Substitutions in an antibody Fv against a DUF3224 domain-containing protein

The target, a DUF3224 domain-containing protein from Jaapia argillacea MUCL 33604: MPSIYTSTVMNKWDEDQTIEDTPRVTPAHAIFDLPEVKGKTATELIMSHLPDGNAAYVYAETITAEDFDGKKGSFIVQGSGIWDGKEHKATGTFEVVEGSGTGELKGIKGKGFSENTPKHGYRFEVTF

The starting Fv, with its heavy and light variable domains: VH: QVQLVQSGAEVKKPGSSVKVSCKASGYTISSYGIHWVRQAPGQGLEWMGWIFLLFRYIQYNEKFKGRVTITADKSTSTAYMELSSLRSEDTAVYYCAREKGDDLYWGQGTTVTVSS VL: DIQMTQSPSSLSASVGDRVTITCKASQNIDKLLAWYQQKPGKAPKSLISSASTLVSGVPSRFSGSGSGTDFTLTISSLQPEDFATYFCQQFDSNPWTFGQGTKVEIK

In silico complex, binder last:
Amino acid sequence: MPSIYTSTVMNKWDEDQTIEDTPRVTPAHAIFDLPEVKGKTATELIMSHLPDGNAAYVYAETITAEDFDGKKGSFIVQGSGIWDGKEHKATGTFEVVEGSGTGELKGIKGKGFSENTPKHGYRFEVTF
Amino acid sequence: QVQLVQSGAEVKKPGSSVKVSCKASGYTISSYGIHWVRQAPGQGLEWMGWIFLLFRYIQYNEKFKGRVTITADKSTSTAYMELSSLRSEDTAVYYCAREKGDDLYWGQGTTVTVSS
Amino acid sequence: DIQMTQSPSSLSASVGDRVTITCKASQNIDKLLAWYQQKPGKAPKSLISSASTLVSGVPSRFSGSGSGTDFTLTISSLQPEDFATYFCQQFDSNPWTFGQGTKVEIK
Repeated sequence: MPSIYTSTVMNKWDEDQTIEDTPRVTPAHAIFDLPEVKGKTATELIMSHLPDGNAAYVYAETITAEDFDGKKGSFIVQGSGIWDGKEHKATGTFEVVEGSGTGELKGIKGKGFSENTPKHGYRFEVTF
Repeated sequence: QVQLVQSGAEVKKPGSSVKVSCKASGYTISSYGIHWVRQAPGQGLEWMGWIFLLFRYIQYNEKFKGRVTITADKSTSTAYMELSSLRSEDTAVYYCAREKGDDLYWGQGTTVTVSS
Repeated sequence: DIQMTQSPSSLSASVGDRVTITCKASQNIDKLLAWYQQKPGKAPKSLISSASTLVSGVPSRFSGSGSGTDFTLTISSLQPEDFATYFCQQFDSNPWTFGQGTKVEIK
């Protein structure tokens, strides 16, 4: 099964930042551009910030794409990850929410990974 | 409560650089996105880029590629924008703006005049 | 880049008038649009976020509508303090872009 890759480009990060204590839990809303699939996310996160500058997070995210392996549509993923505050890198895993696909992505299922090579992005392992 | 105070007006010659500062009070600068926007005399607004220091995330408008550098210093709660190789068309008011939710909260502006 | 085109470039109006300003995006930006007010010598001030959400502290005579490519800012009854320039701004795609502005002047 061929892998699909897109880099992630932060467009927006909105998190309640009146609370600066660590450890803390804060909700966040983010928008990422996904250039290699001509797409965008709408992302809802729960961030767990730690005293050492690291964080762990869980999220649900709608991905809308004009060119996901040549297909147009949207789908939802849910996942988790770790922010390494020293190296400034995020890694994690996510799964496609079955039944969430629309348009030409109807029936999409599988999983994916948040990786940092060649730069931060998503690698998808999905079927239609 | 939150204030962004920018450095004072500057007069510069073509080919030189300018570094504008933006000091935040009332919050930790690393916890919010800081945007830089300029406005030439009688013109609209032009987004230059942003920094989100918590994630060391920096993004530039490609129009300014190679000429703009955005930085921040957490210890002084100050963001900086440096524009190099100045041209007369860079004459503008330069604003920093803090992102909160979907809103922007703006500094007072810094006038940069580029003239021979 | 997404181009934002405002209409009109300027208008003259009297206190109490209903004012309508439009903004057209060169591609679908969903509701990812903000409106700003700017008075001479001052920084812009947020009025409307996400096409239609009134920013806290902004008078209710301001409203926004639209989705996709066509957006409208309405001032239902113009007040003396509303004479200013108004900008739309998209935050759908990098780079963020602004409309050229609409100057609202006293008649």

The site lay mainly along target residues Val9 to Glu20, a strand running into a loop, with Ile31, Lys40, Trp83 and His88 nearby. Heavy CDR-H2 laid aromatic side chains against target Met10, Trp13 and Trp83, while CDR-H1 reached target Gln17 and Glu20. Acidic residues in heavy CDR-H3 paired with target Lys12, and light CDR-L3 engaged target Asn11 and Lys40.

Antibody residues are labelled heavy or light and numbered sequentially along each chain. Every structure and binding effect here was computed rather than measured, so read each as a prediction. Each trial was built on and compared with the best design so far, called the template.

1. Heavy W50Y ranked far lower than the template and was discarded. The tryptophan had rested against target Met10 and Asn11. With tyrosine, the antibody could not be placed reliably on the target, so there were no trustworthy new contacts to explain the drop.

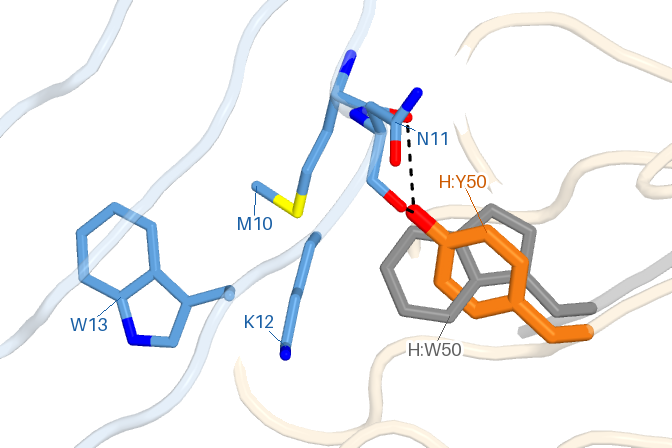
Heavy W50Y beside target Met10, Asn11, Lys12 and Trp13, with the old side chain gray, the new one orange and target residues blue. In every panel, a dashed line is a polar contact in that particular model; the description keeps to bonds found in a majority of the models.

2. Heavy W50Q scored about level with the template, which kept its tryptophan. Glutamine only grazed target Met10 and Asn11. Elsewhere, hydrogen bonds to target Gln17 and Asn11 disappeared, while packing appeared against target Lys12 and Lys40, perhaps in compensation. An aromatic ring therefore seemed dispensable here, and simple loss of the indole could not explain the tyrosine result.

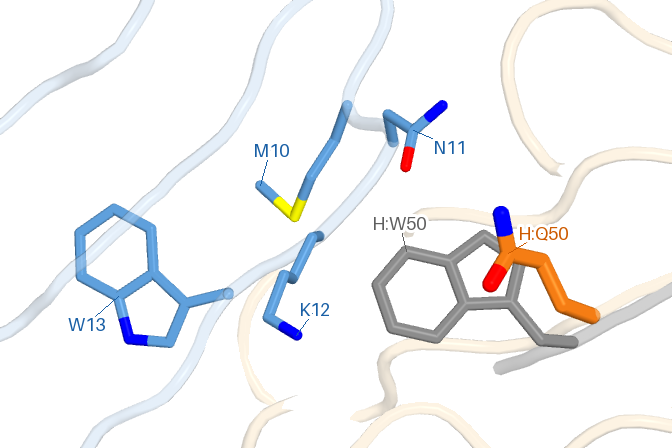
Heavy W50Q with target Met10, Asn11, Lys12 and Trp13.

3. Heavy L54K was expected to enhance affinity and entered the template. Leucine had scarcely reached target Trp83, whereas lysine hydrogen-bonded to target Gln17, and heavy Tyr32 gained a bond to that residue's backbone. A long hydrogen-bond donor apparently suited this spot well enough to offset the nearby positive charge of target Arg24.

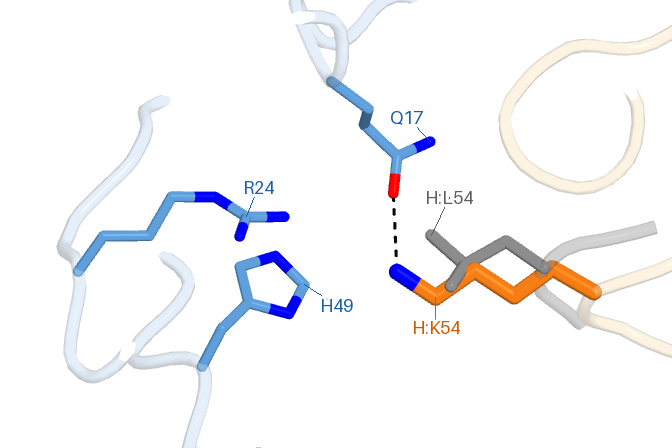
Heavy L54K with target Gln17, Arg24 and His49.

4. Heavy S31N ranked higher and was carried forward. Asparagine still lay against target Gln17, although the hydrogen bond from the serine's backbone was gone. In the other chain, light Asn94 gained a hydrogen bond to the backbone of target Met10. The local contacts did not explain the improvement.

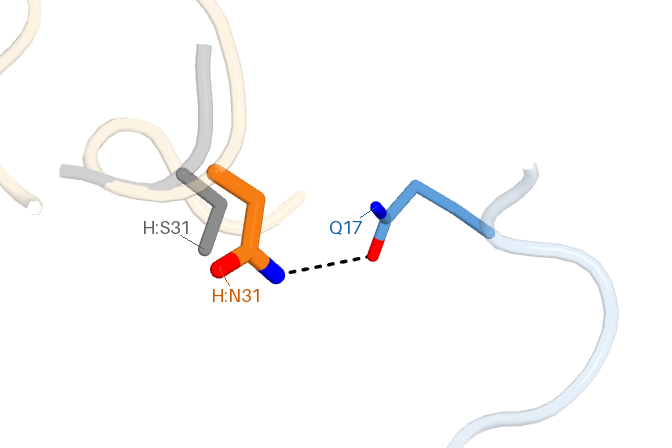
Heavy S31N beside target Gln17.

5. Heavy D102S was computed to be favorable and was kept. The aspartate had formed a salt bridge with target Lys12 in the starting design but had no consistent partner in this template, and serine only brushed that lysine. Nearby, heavy Lys100 gained a salt bridge to target Asp16 and a hydrogen bond to target Thr18. Removing an idle negative charge may have freed heavy Lys100 to reach the target loop.

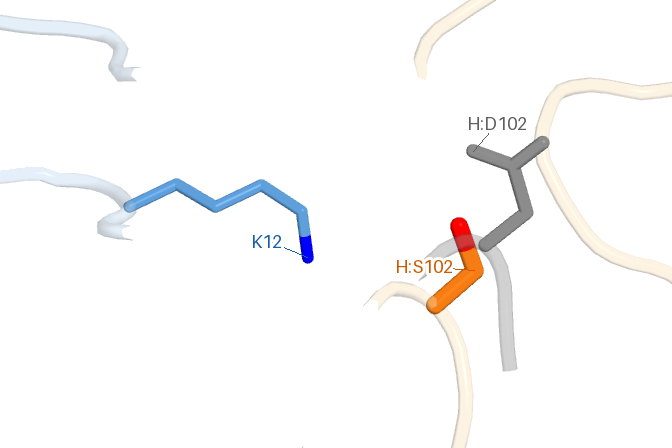
Heavy D102S beside target Lys12.

6. Heavy Q59W scored below the template and was dropped. Glutamine had made marginal contact with target Val9 and Met10, and the larger tryptophan merely skimmed Val9. Heavy Tyr57 lost its packing on that valine, although light Asn94 gained hydrogen bonds to target Met10 and Asp33. The extra bulk may have disturbed a neighbor without burying useful surface itself.

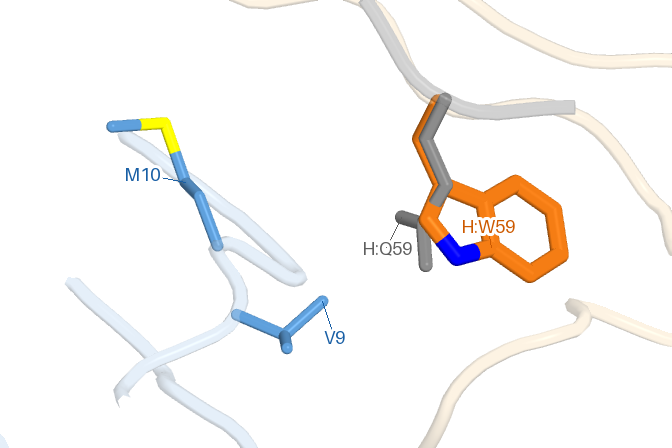
Heavy Q59W with target Val9 and Met10.

7. Heavy K54H made the antibody much less likely to bind, by the model, so lysine stayed. Histidine sat loosely near target Gln17, His49, Trp83 and His88, without lysine's hydrogen bond to Gln17. Heavy Lys100 also lost its links to target Asp16 and Thr18. The shorter, stiffer side chain probably could not put a donor where lysine had.

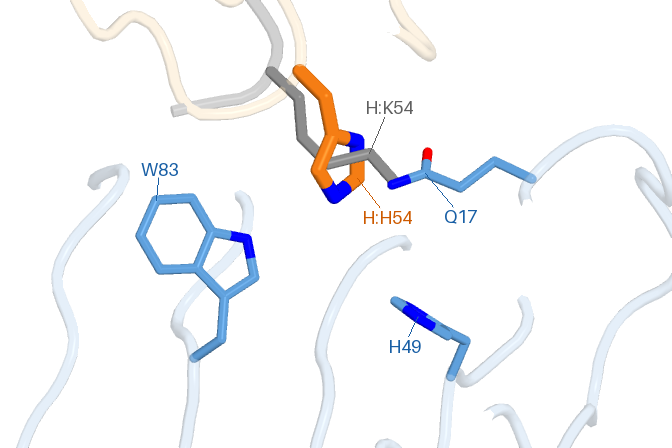
Heavy K54H with target Gln17, His49 and Trp83.

8. Heavy F55I was expected to reduce affinity sharply and was rejected. Phenylalanine had nestled against target Met10, Trp13 and Trp83, but isoleucine missed Trp13. Polar links from heavy Arg56 to target His88 and from heavy Lys100 to the target loop also disappeared. A branched aliphatic group seemed a poor replacement for a flat ring among tryptophans.

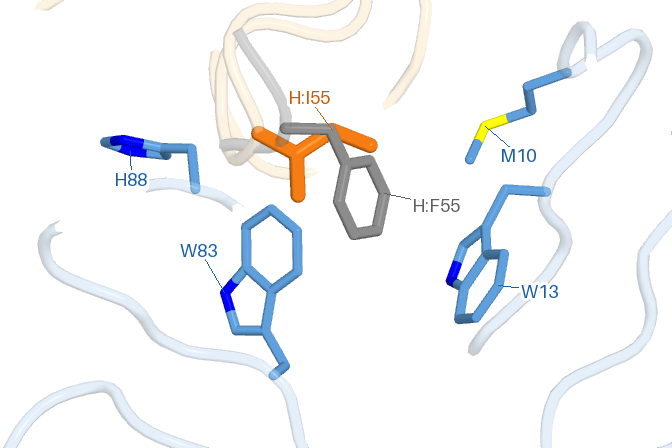
Heavy F55I with target Met10, Trp13, Trp83 and His88.

9. Heavy T28N was computed to be roughly neutral and was not adopted. Like threonine, asparagine hydrogen-bonded to target Glu20, and it added some packing there. Either small polar side chain apparently served this carboxylate about equally well.

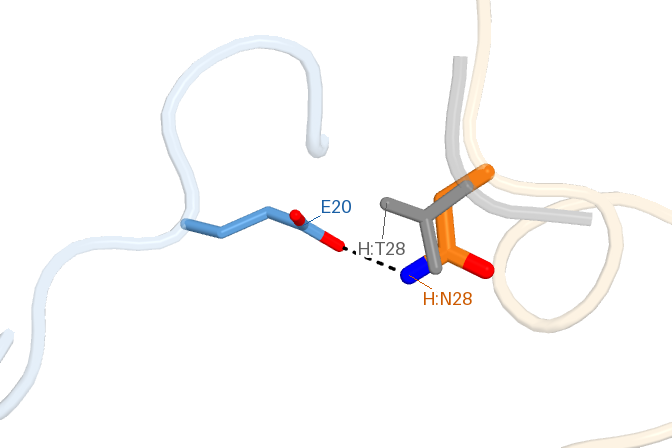
Heavy T28N beside target Glu20.

10. Light N94Y left the ranking essentially unchanged, and the template stood. Asparagine had hovered near target Val9, Met10, Asn11 and Asp33, while tyrosine pressed against Asn11 and hydrogen-bonded to its backbone. However, heavy Trp50 lost its packing on target Asn11, light Leu32 withdrew from target Ile31, and heavy Tyr32 lost a bond to target Thr18. Gains and losses plausibly cancelled.

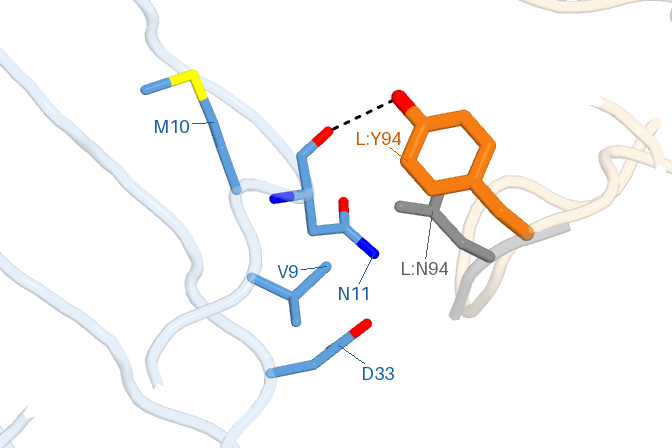
Light N94Y with target Val9, Met10, Asn11 and Asp33.

11. Heavy K54E scored far below the template and was discarded. Glutamate gave up the hydrogen bond to target Gln17 and, despite its complementary charge, formed no salt bridge with target Arg24. Heavy Asn31, Tyr32 and Lys100 also lost polar contacts with the target loop. As with histidine, the result suggested that bonding to target Gln17 mattered more than relieving charge repulsion.

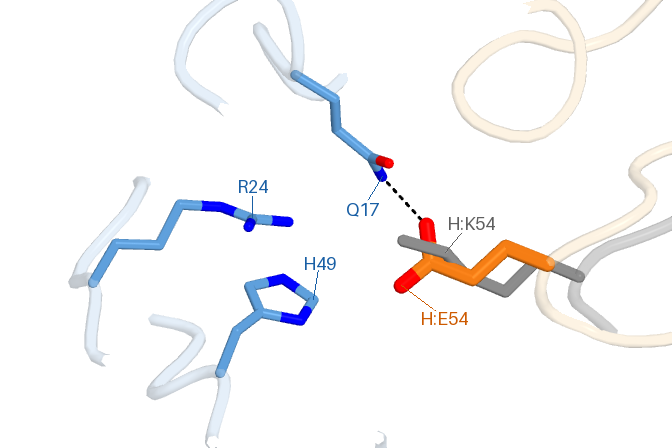
Heavy K54E with target Gln17, Arg24 and His49.

12. Heavy Y32R and heavy F52Y together ranked far lower, and neither was kept. Arginine stayed against target Gln17 but lacked the old tyrosine's hydrogen bonds to the backbone of target Gln17 and Thr18. Heavy Tyr52 met target Trp13 as phenylalanine had, while heavy Lys100 let go of target Asp16 and Thr18. A weaker hold on the loop was a plausible cause, but neither substitution was tested alone.

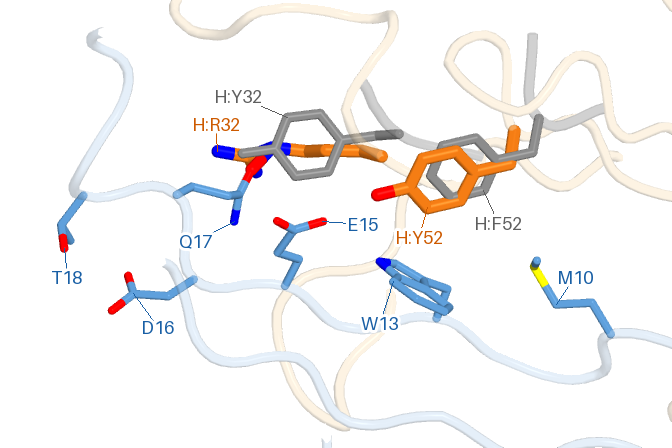
Heavy Y32R and F52Y with target Met10, Trp13 and Glu15 through Thr18.

13. Heavy F55M was computed to be strongly unfavorable, so phenylalanine remained. Methionine preserved the contacts with target Met10, Trp13 and Trp83, so a change of partners could not explain the drop. Taken with the isoleucine result, this suggested that the patch rewarded aromatic shape and rigidity beyond mere hydrophobicity.

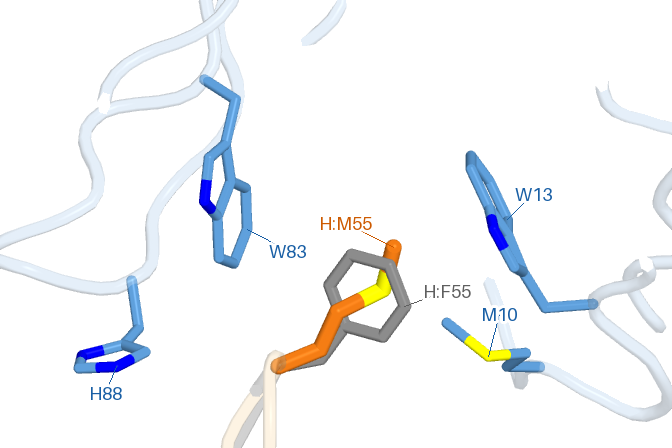
Heavy F55M with target Met10, Trp13, Trp83 and His88.

14. Heavy F55T with heavy Y57D was expected to reduce affinity greatly, and the pair was rejected. Threonine kept target Trp83 but lost Met10 and Trp13. Aspartate hardly reached target Met10, whereas tyrosine had bonded to its backbone and covered both it and target Val9. The antibody shifted on the target, and heavy Lys54 lost its bond to target Gln17. Shrinking both side chains probably undermined the hydrophobic patch, though their effects could not be separated.

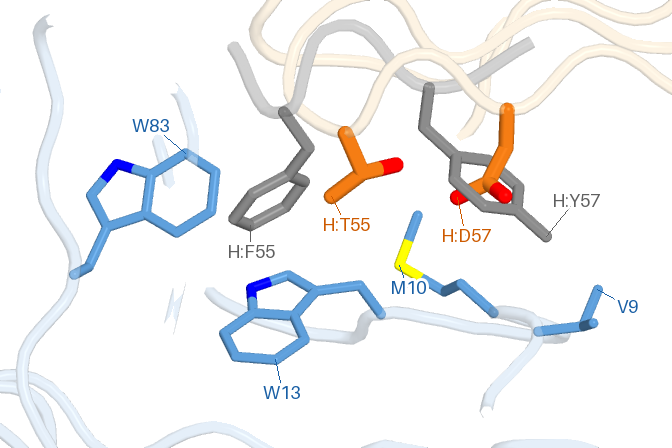
Heavy F55T and Y57D with target Val9, Met10, Trp13 and Trp83.

15. Light D92K left the design far less likely to bind, by the model, and was dropped. Its backbone still hydrogen-bonded to target Asn11 and Lys40, but the salt bridge with Lys40 gave way to one lysine lying against another. Repulsion between the positive charges was the likely penalty.

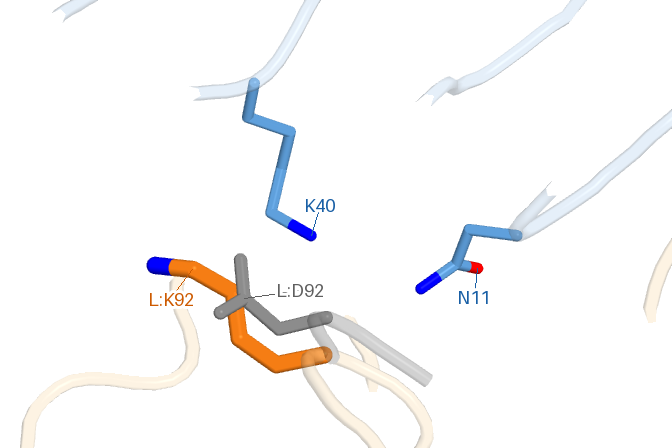
Light D92K with target Asn11 and Lys40.

16. Heavy Y57H with light D92W scored above the template, and both were adopted. Histidine kept the packing on target Met10 and the bond to its backbone, but lost target Val9. Tryptophan retained the main-chain bonds to target Asn11 and Lys40 and replaced the salt bridge with packing on Lys40, plausibly because an indole can lie favorably along a lysine. Elsewhere, the backbone of heavy Lys54 gained a bond to target His88, and light Trp96 lost its bond to target Asn11. The credit belonged to the pair, since neither substitution was isolated.

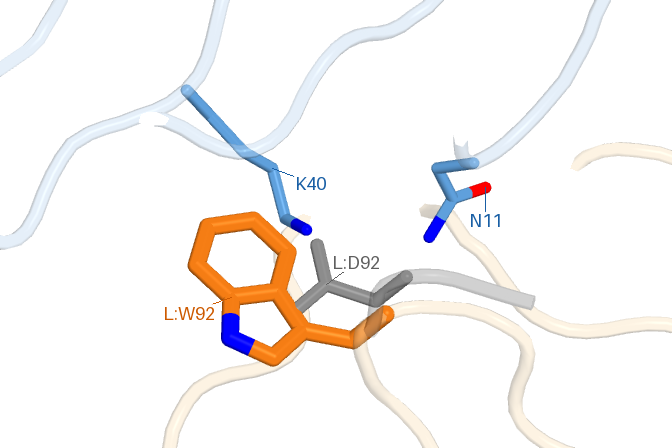
Light D92W with target Asn11 and Lys40.

The best design overall came from trial 16 and carried heavy S31N, L54K, Y57H and D102S with light D92W. It ranked far higher than the starting Fv, and its interface was predicted with confidence.

Its sequence: VH: QVQLVQSGAEVKKPGSSVKVSCKASGYTISNYGIHWVRQAPGQGLEWMGWIFLKFRHIQYNEKFKGRVTITADKSTSTAYMELSSLRSEDTAVYYCAREKGSDLYWGQGTTVTVSS VL: DIQMTQSPSSLSASVGDRVTITCKASQNIDKLLAWYQQKPGKAPKSLISSASTLVSGVPSRFSGSGSGTDFTLTISSLQPEDFATYFCQQFWSNPWTFGQGTKVEIK

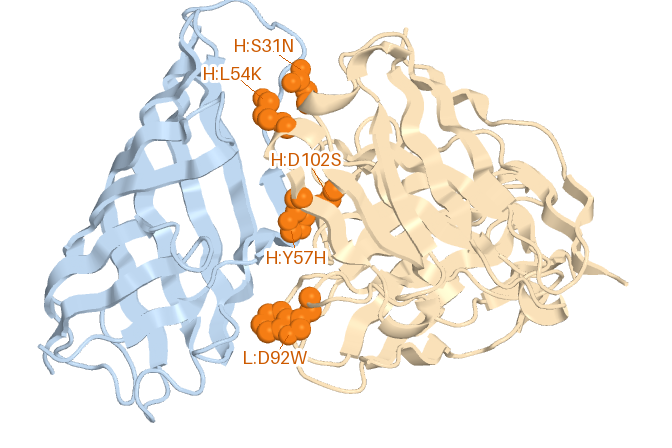
The whole final complex, with the target pale blue, the antibody pale orange and side chains that differ from the start as orange spheres.

The predictions favored a binder with an aromatic core against target Met10, Trp13 and Trp83. Heavy position 55 called for phenylalanine over every replacement tried, and it was flanked by heavy Phe52 and by a ring at heavy 57 able to bond to the backbone of target Met10. Heavy 50 accepted tryptophan or glutamine, but not tyrosine.

Around that core, the predictions favored polar contacts with the target loop from Asp16 to Glu20. These came from lysine at heavy 54 and 100, tyrosine at heavy 32, asparagine at heavy 31 and a small donor at heavy 28, with serine preferred to aspartate at heavy 102. Heavy Glu99 paired with target Lys12, though it was never varied. Facing target Lys40, light 92 could be aspartate or, alongside heavy His57, tryptophan. By the model, the things to avoid were a nonaromatic residue at heavy 55, a side chain at heavy 54 that failed to bond to target Gln17, tryptophan at heavy 59 and a positive charge at light 92.